A minibinder against the alpha-amylase of Halogranum amylolyticum

The target was alpha-amylase, a starch-cleaving enzyme, from Halogranum amylolyticum. Its site combined a stretch of beta sheet with neighbouring helices and loops.

Target sequence, possibly a single domain of the enzyme: MSVMDYPLYFTMREKAFDSDGDPSTLDDAGLVALHPRRTVTFVSNHDSPPPENEMLAYAYILTYEGYPRVYSGRIDIDDEAISNLLSIRRTYAAGPALIRHAGSDLYVFERQGNLLVGLNRTQD

Starting binder, 82 residues long: MDKVEKAIKKLKEIKKFIKKSPDYIAIPSLEDPDFFLGLKKNKDGTYSVEFLFAYKNGKKIDFPKKVKEEIKEKIKKILEED

A model of the two together, with the target as the first chain:
Amino acid sequence: MSVMDYPLYFTMREKAFDSDGDPSTLDDAGLVALHPRRTVTFVSNHDSPPPENEMLAYAYILTYEGYPRVYSGRIDIDDEAISNLLSIRRTYAAGPALIRHAGSDLYVFERQGNLLVGLNRTQD
Amino acid sequence: MDKVEKAIKKLKEIKKFIKKSPDYIAIPSLEDPDFFLGLKKNKDGTYSVEFLFAYKNGKKIDFPKKVKEEIKEKIKKILEED
């Protein structure tokens, strides 16, 4: 039985991906950290608005563990960024996530040596 | 392209965390425009730019050809430094 990862959603919206967000708060965040094979991750739904940095949140859930969902009410699945993230996920995003760096400006994780993701915040 | 250049400089920091040469490197940015860089590993172990795009206010922006080539060259130099 799969569960919706509302704890991750709130971390992304309130801490990691708002305008002054801190992606290091993703470390151990959400049900996906405990039960990745039973967890549906999401950025928004009809009742739940997205984080301010919506596309970076999608870059995270589409490359991280869990079963991500894209909300078609807000996101065109043929959007270039979404399409490319799905292609990357299909080809490279396998195995456990390994956190390599958890900083406020840079969050780096691997998918078992196949995929390295660097979530980069550049602040003024 | 001050924000893009800052994101590219973070690639040097990300390079420090490569324990084993990955098959793919993805570097999305939080800045407006949202920036996405995808690097695919070639057979010889070097990396090629697979994706390079940005969004501003939810719309994809076009980089002038000159700017795109400058970005690709900077990325190549960073990845070749050792």

The binder's first strand paired with the target backbone from N114 to N120. Its first helix lay against target R100, H101, L106 and V108, while its second and third strands faced the target helix carrying E80, N84, L85 and I88. Nothing was assayed: all structures and effects on binding were computed predictions. Each step mutated the best binder so far, called the parent.

The first step, F51->L, replaced a third-strand phenylalanine that rested on target N84 and I88. The takeaway was that predicted binding improved, and the mutation was kept. Leucine held on to target N84 and gave up I88, while binder K10 gained a salt bridge to target D105 and binder P22 reached target L115. The smaller side chain may have let the binder settle differently.

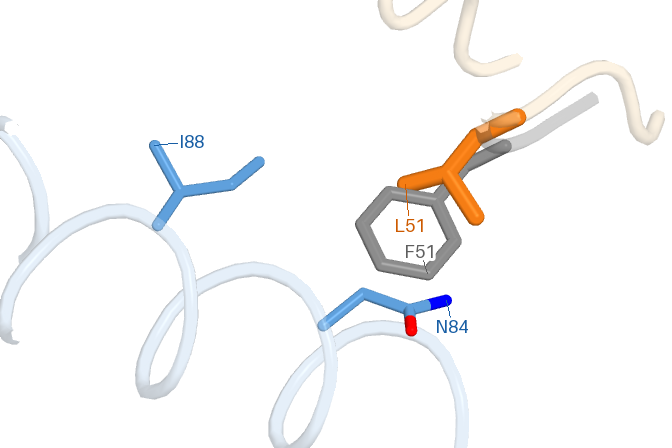
F51->L beside target N84 and I88, with the old side chain in gray, the new one in orange and target residues in blue. Throughout, dashed lines are the polar contacts of just the one model drawn; only those that persist from model to model count as bonds in the text.

Y24->E changed a first-strand tyrosine that lay against target I88, Y92 and L115 and shared backbone hydrogen bonds with N114 and L116. With this mutation, the predicted affinity fell sharply, and the parent was retained. The variant could not be placed on the target with confidence. Glutamate probably removed a broad packing surface and brought a charge among largely nonpolar neighbours.

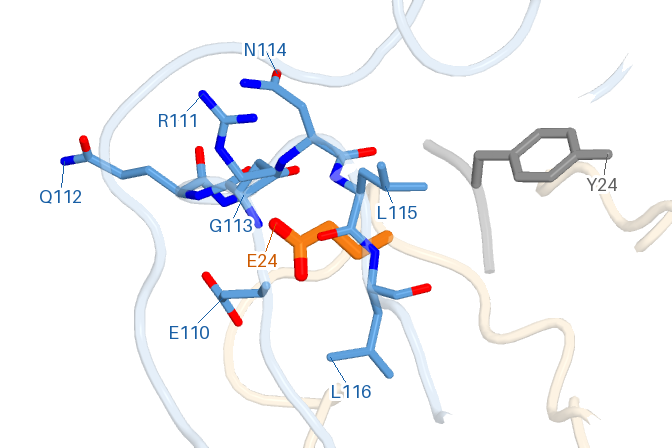
Y24->E laid onto the parent's pose, with target residues E110 through L116.

A26->E altered an alanine on the same strand, whose backbone bonded to target L116 and G118. In essence, it pushed predicted binding far downward and was discarded. No reliable bound arrangement emerged. A long, charged side chain likely could not be housed where the two strands had to meet closely.

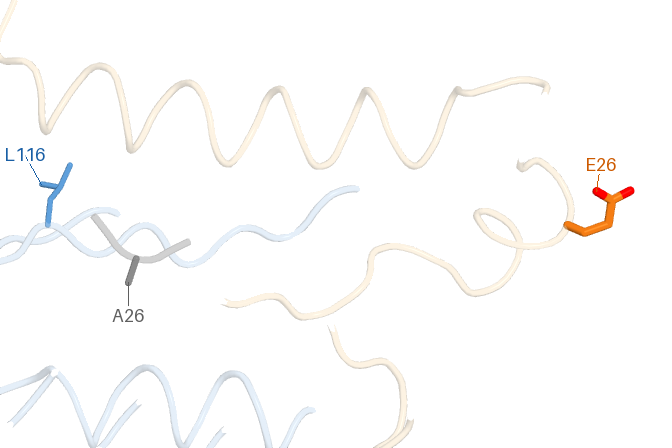
A26->E laid onto the parent's pose, beside target L116.

F36->L exchanged a second-strand phenylalanine that touched target L85 and I88. The mutation was predicted to be roughly binding-neutral and was not adopted. Leucine retained only target L85, but binder D34 met target M55 and binder F53 met target E80. A smaller hydrophobic group appeared sufficient here.

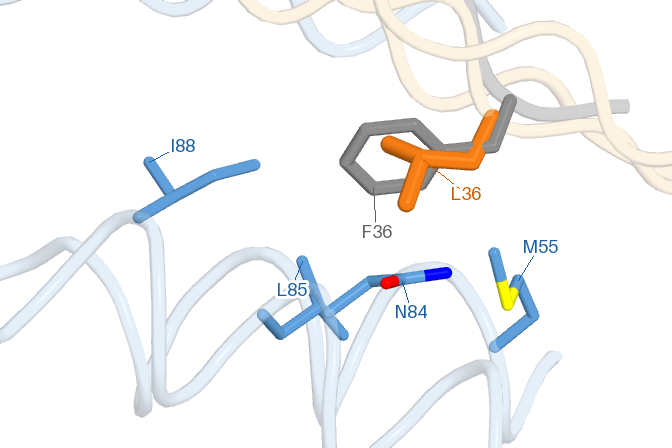
F36->L with target M55, N84, L85 and I88.

L30->F/E31->S/F53->A changed three positions together. Binder L30, in the first strand, had touched target N53, L56 and R121 and bonded to the backbone of N120. The adjacent loop residue E31 had rested on target T122, and third-strand F53 had grazed target N84. The computed verdict was a gain, and the triple mutant became the parent. Binder F30 spread across target M55, L56, A59 and A81, with a hydrogen bond from its backbone to N53, while the new serine and alanine made little or no contact. Broader hydrophobic packing may have helped, but no single mutation could be credited.

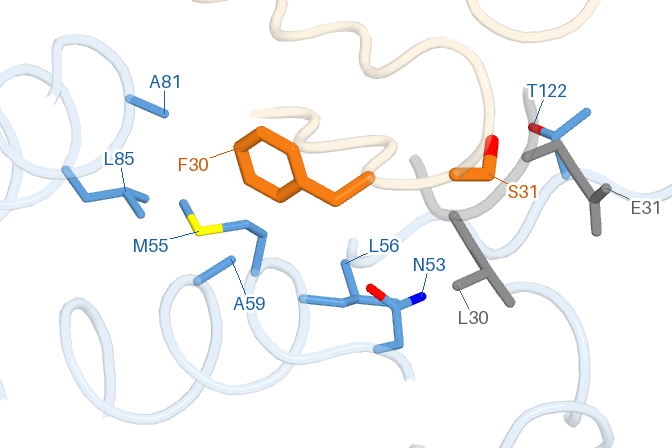
L30->F/E31->S with target N53, M55, L56, A59, A81, L85 and T122.

S21->I replaced a loop serine that only brushed target G113. The upshot was that predicted binding deteriorated, so serine stayed. Isoleucine made no more contact than serine had, and binder I25 lost its packing against target L116. A branched, nonpolar residue may have strained the loop leading into the paired strand.

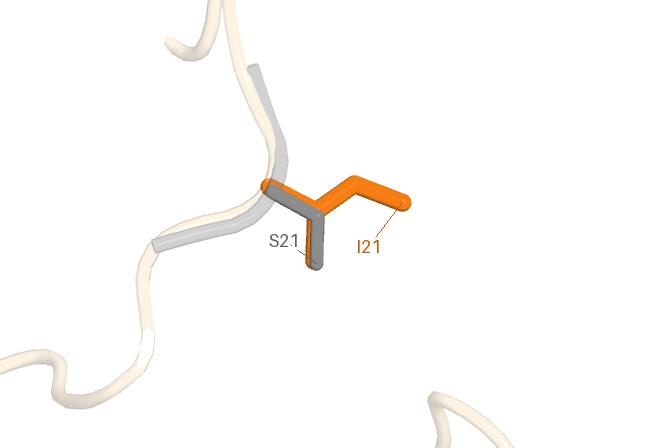
S21->I, with no target residue near enough to be drawn.

F30->D put a carboxylate in place of the ring that covered target M55, L56, A59 and A81. With it, the modelled affinity stayed about where it was, and the parent kept phenylalanine. Aspartate hydrogen-bonded to target N53 and T122, touched L56 and R121, and restored the backbone pairing with N120. Polar bonds apparently made up for lost packing, which also cautioned against attributing the earlier gain to the ring alone.

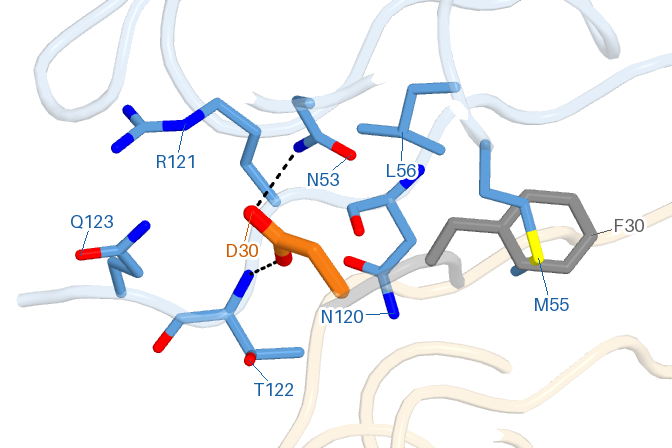
F30->D with target N53, M55, L56 and N120 through Q123.

K19->R/P22->M/Y55->L altered two loop residues and one in the third strand. Binder K19 had lain against the like-charged target R100, binder P22 against target L115 and L116, and binder Y55 against target E80. Together the mutations drove predicted binding steeply downward, and none was kept. The binder shifted, and none of the new side chains held a steady contact. Losing proline may have loosened the loop, although the three effects could not be separated.

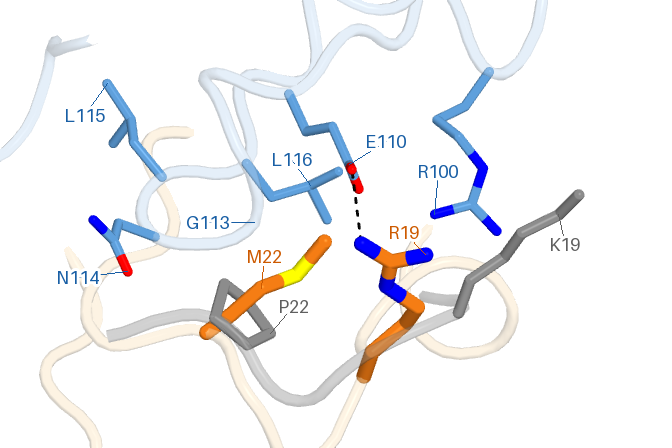
K19->R/P22->M with target R100, E110 and G113 through L116.

S29->R lengthened a first-strand residue that touched and hydrogen-bonded to target N120. It was essentially neutral for predicted binding and was left behind. Arginine still lay against target N120 but bonded to the backbone of T122 instead, so one hydrogen bond seemed to stand in for another.

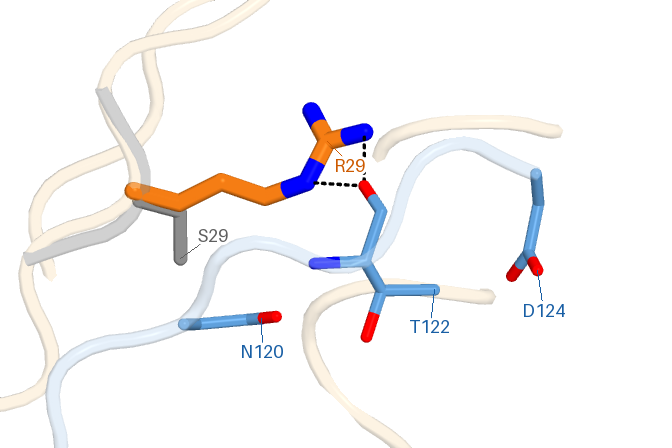
S29->R with target N120, T122 and D124.

K40->Y replaced a second-strand lysine in glancing contact with target Y92. The predicted verdict was a large loss, and lysine remained. Tyrosine found no lasting partner and the binder moved, parting its D23 from target N114 and its P28 from target V117. The slight original contact did not explain so large an effect.

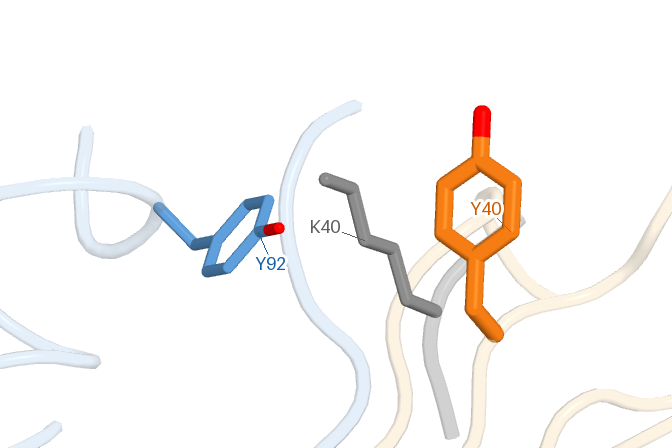
K40->Y beside target Y92.

A7->P/L51->Y/Y55->Q changed a first-helix alanine that skimmed target N120, the leucine on target N84 and the tyrosine on target E80. The takeaway was that predicted binding held about steady, and the parent stood. Binder Y51 kept target N84 and added packing and a hydrogen bond with E80, while the proline and glutamine had no stable contacts. Binder K10 also bonded to target N120 and D124. Gains and losses may have cancelled.

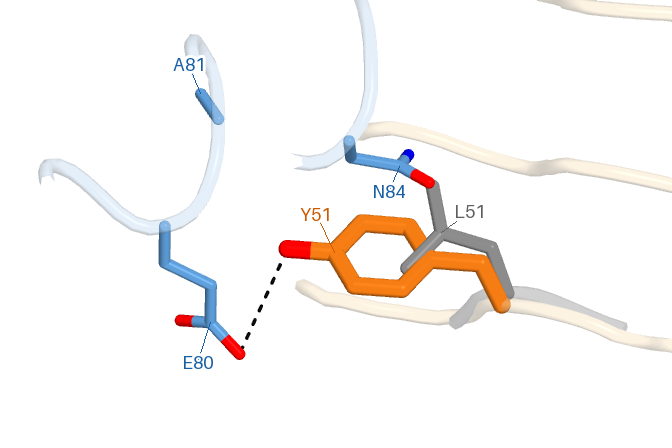
L51->Y with target E80, A81 and N84.

K6->Y exchanged a first-helix lysine that leaned on target T122. With tyrosine there, the expected affinity remained much the same, and the mutation was not carried forward. The new residue hydrogen-bonded to target N120 and T122, but binder I25, P28 and F36 lost contact with target L116, V117 and N84, respectively. The added bonds were perhaps paid for by poorer packing elsewhere.

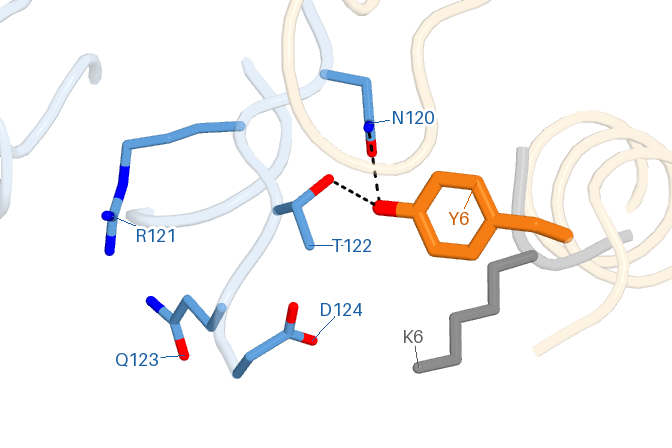
K6->Y with target residues N120 through D124.

Y24->V returned to the tyrosine that lay on target I88, Y92 and L115. This mutation sent predicted binding far downward, and tyrosine was retained. As with glutamate, the binder had no dependable placement. Valine is hydrophobic and suits strands, so the two variants together suggested that the position needed the reach and breadth of a ring.

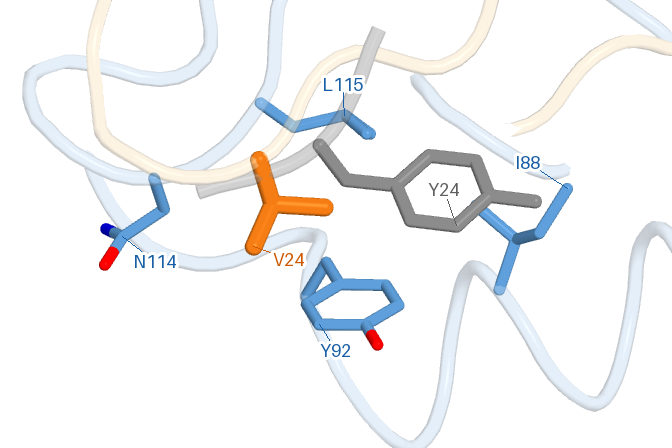
Y24->V laid onto the parent's pose, with target I88, Y92, N114 and L115.

Y55->R replaced the third-strand tyrosine resting on target E80. It was a gain for predicted binding, and the variant became the parent. Arginine formed a salt bridge with target D79, and binder E13 reached target L106, although a few packing contacts lapsed, including that of binder K60 with target E80. A long, positive side chain probably complemented this acidic patch better than a neutral one.

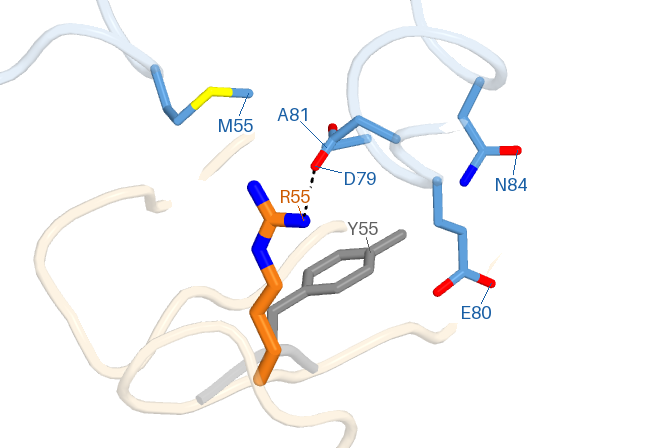
Y55->R with target M55, D79, E80, A81 and N84.

F36->Y added a hydroxyl to the ring that now sat on target N84, L85 and I88. The modelled verdict was a loss, so phenylalanine stayed. Tyrosine touched target A81 and L85 but left N84 and I88. Since leucine had been tolerated in an earlier parent without reaching target I88, the likelier difficulty was the hydroxyl's polarity or extra length.

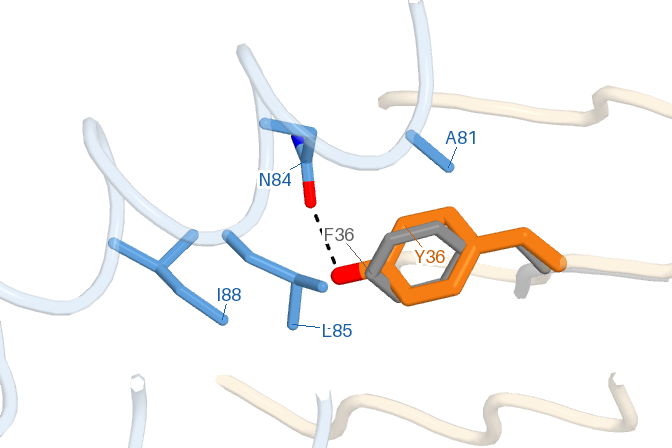
F36->Y with target A81, N84, L85 and I88.

F17->E/P28->S/S29->T altered the first helix and first strand. Binder F17 had covered target R100, H101 and V108, binder P28 had nestled against target A59 and L119, and binder S29 had bonded to target N120. The upshot was weaker predicted binding, and the set was dropped. The binder repositioned, its glutamate scarcely reaching target R100, while the serine and threonine made only backbone-mediated hydrogen bonds around target G118 and N120. Removing two nonpolar contact residues was a plausible cause, though no mutation was tested alone.

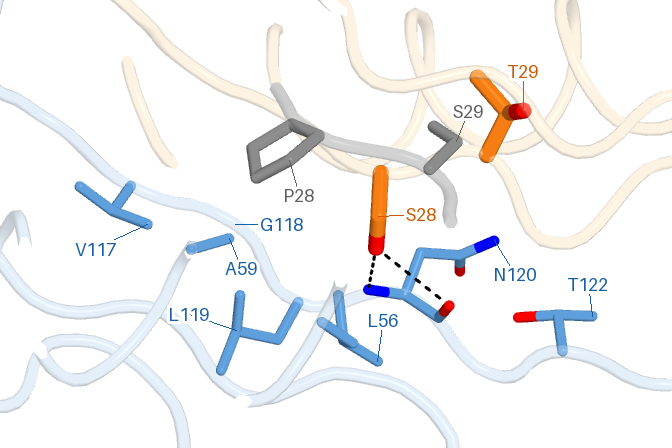
P28->S/S29->T with target L56, A59, V117 through N120, and T122.

The best design overall therefore carried L30->F/E31->S/F51->L/F53->A/Y55->R. It was predicted to bind far better than the starting binder, and its interface was modelled with confidence.

Final binder: MDKVEKAIKKLKEIKKFIKKSPDYIAIPSFSDPDFFLGLKKNKDGTYSVELLAARKNGKKIDFPKKVKEEIKEKIKKILEED

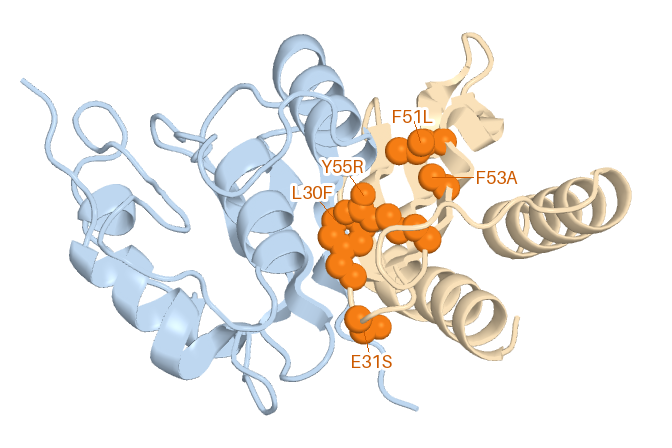
The whole final complex, with the target in pale blue, the binder in pale orange and side chains that differ from the start as orange spheres.

For this target, the predictions favored a binder strand paired with the backbone from N114 to N120. Along that strand they favored a large aromatic residue at binder position 24, against target I88, Y92 and L115, and a small one at binder position 26. Against the target helix, they preferred a nonpolar side chain at binder position 36, on target L85, and leucine over phenylalanine at binder position 51, beside target N84. The acidic target pair D79 and E80 was well served by positive partners, binder R55 and K60. Binder F17, P22 and P28 appeared worth preserving, although that evidence came only from combined mutations.

There was more latitude near target T122, where binder positions 6 and 29 tolerated other hydrogen-bonding side chains and position 30 accepted either phenylalanine or aspartate. In the binder, the predictions disfavored glutamate at 24 or 26, valine at 24, tyrosine at 36 or 40, and isoleucine at 21, in the loop leading into the paired strand.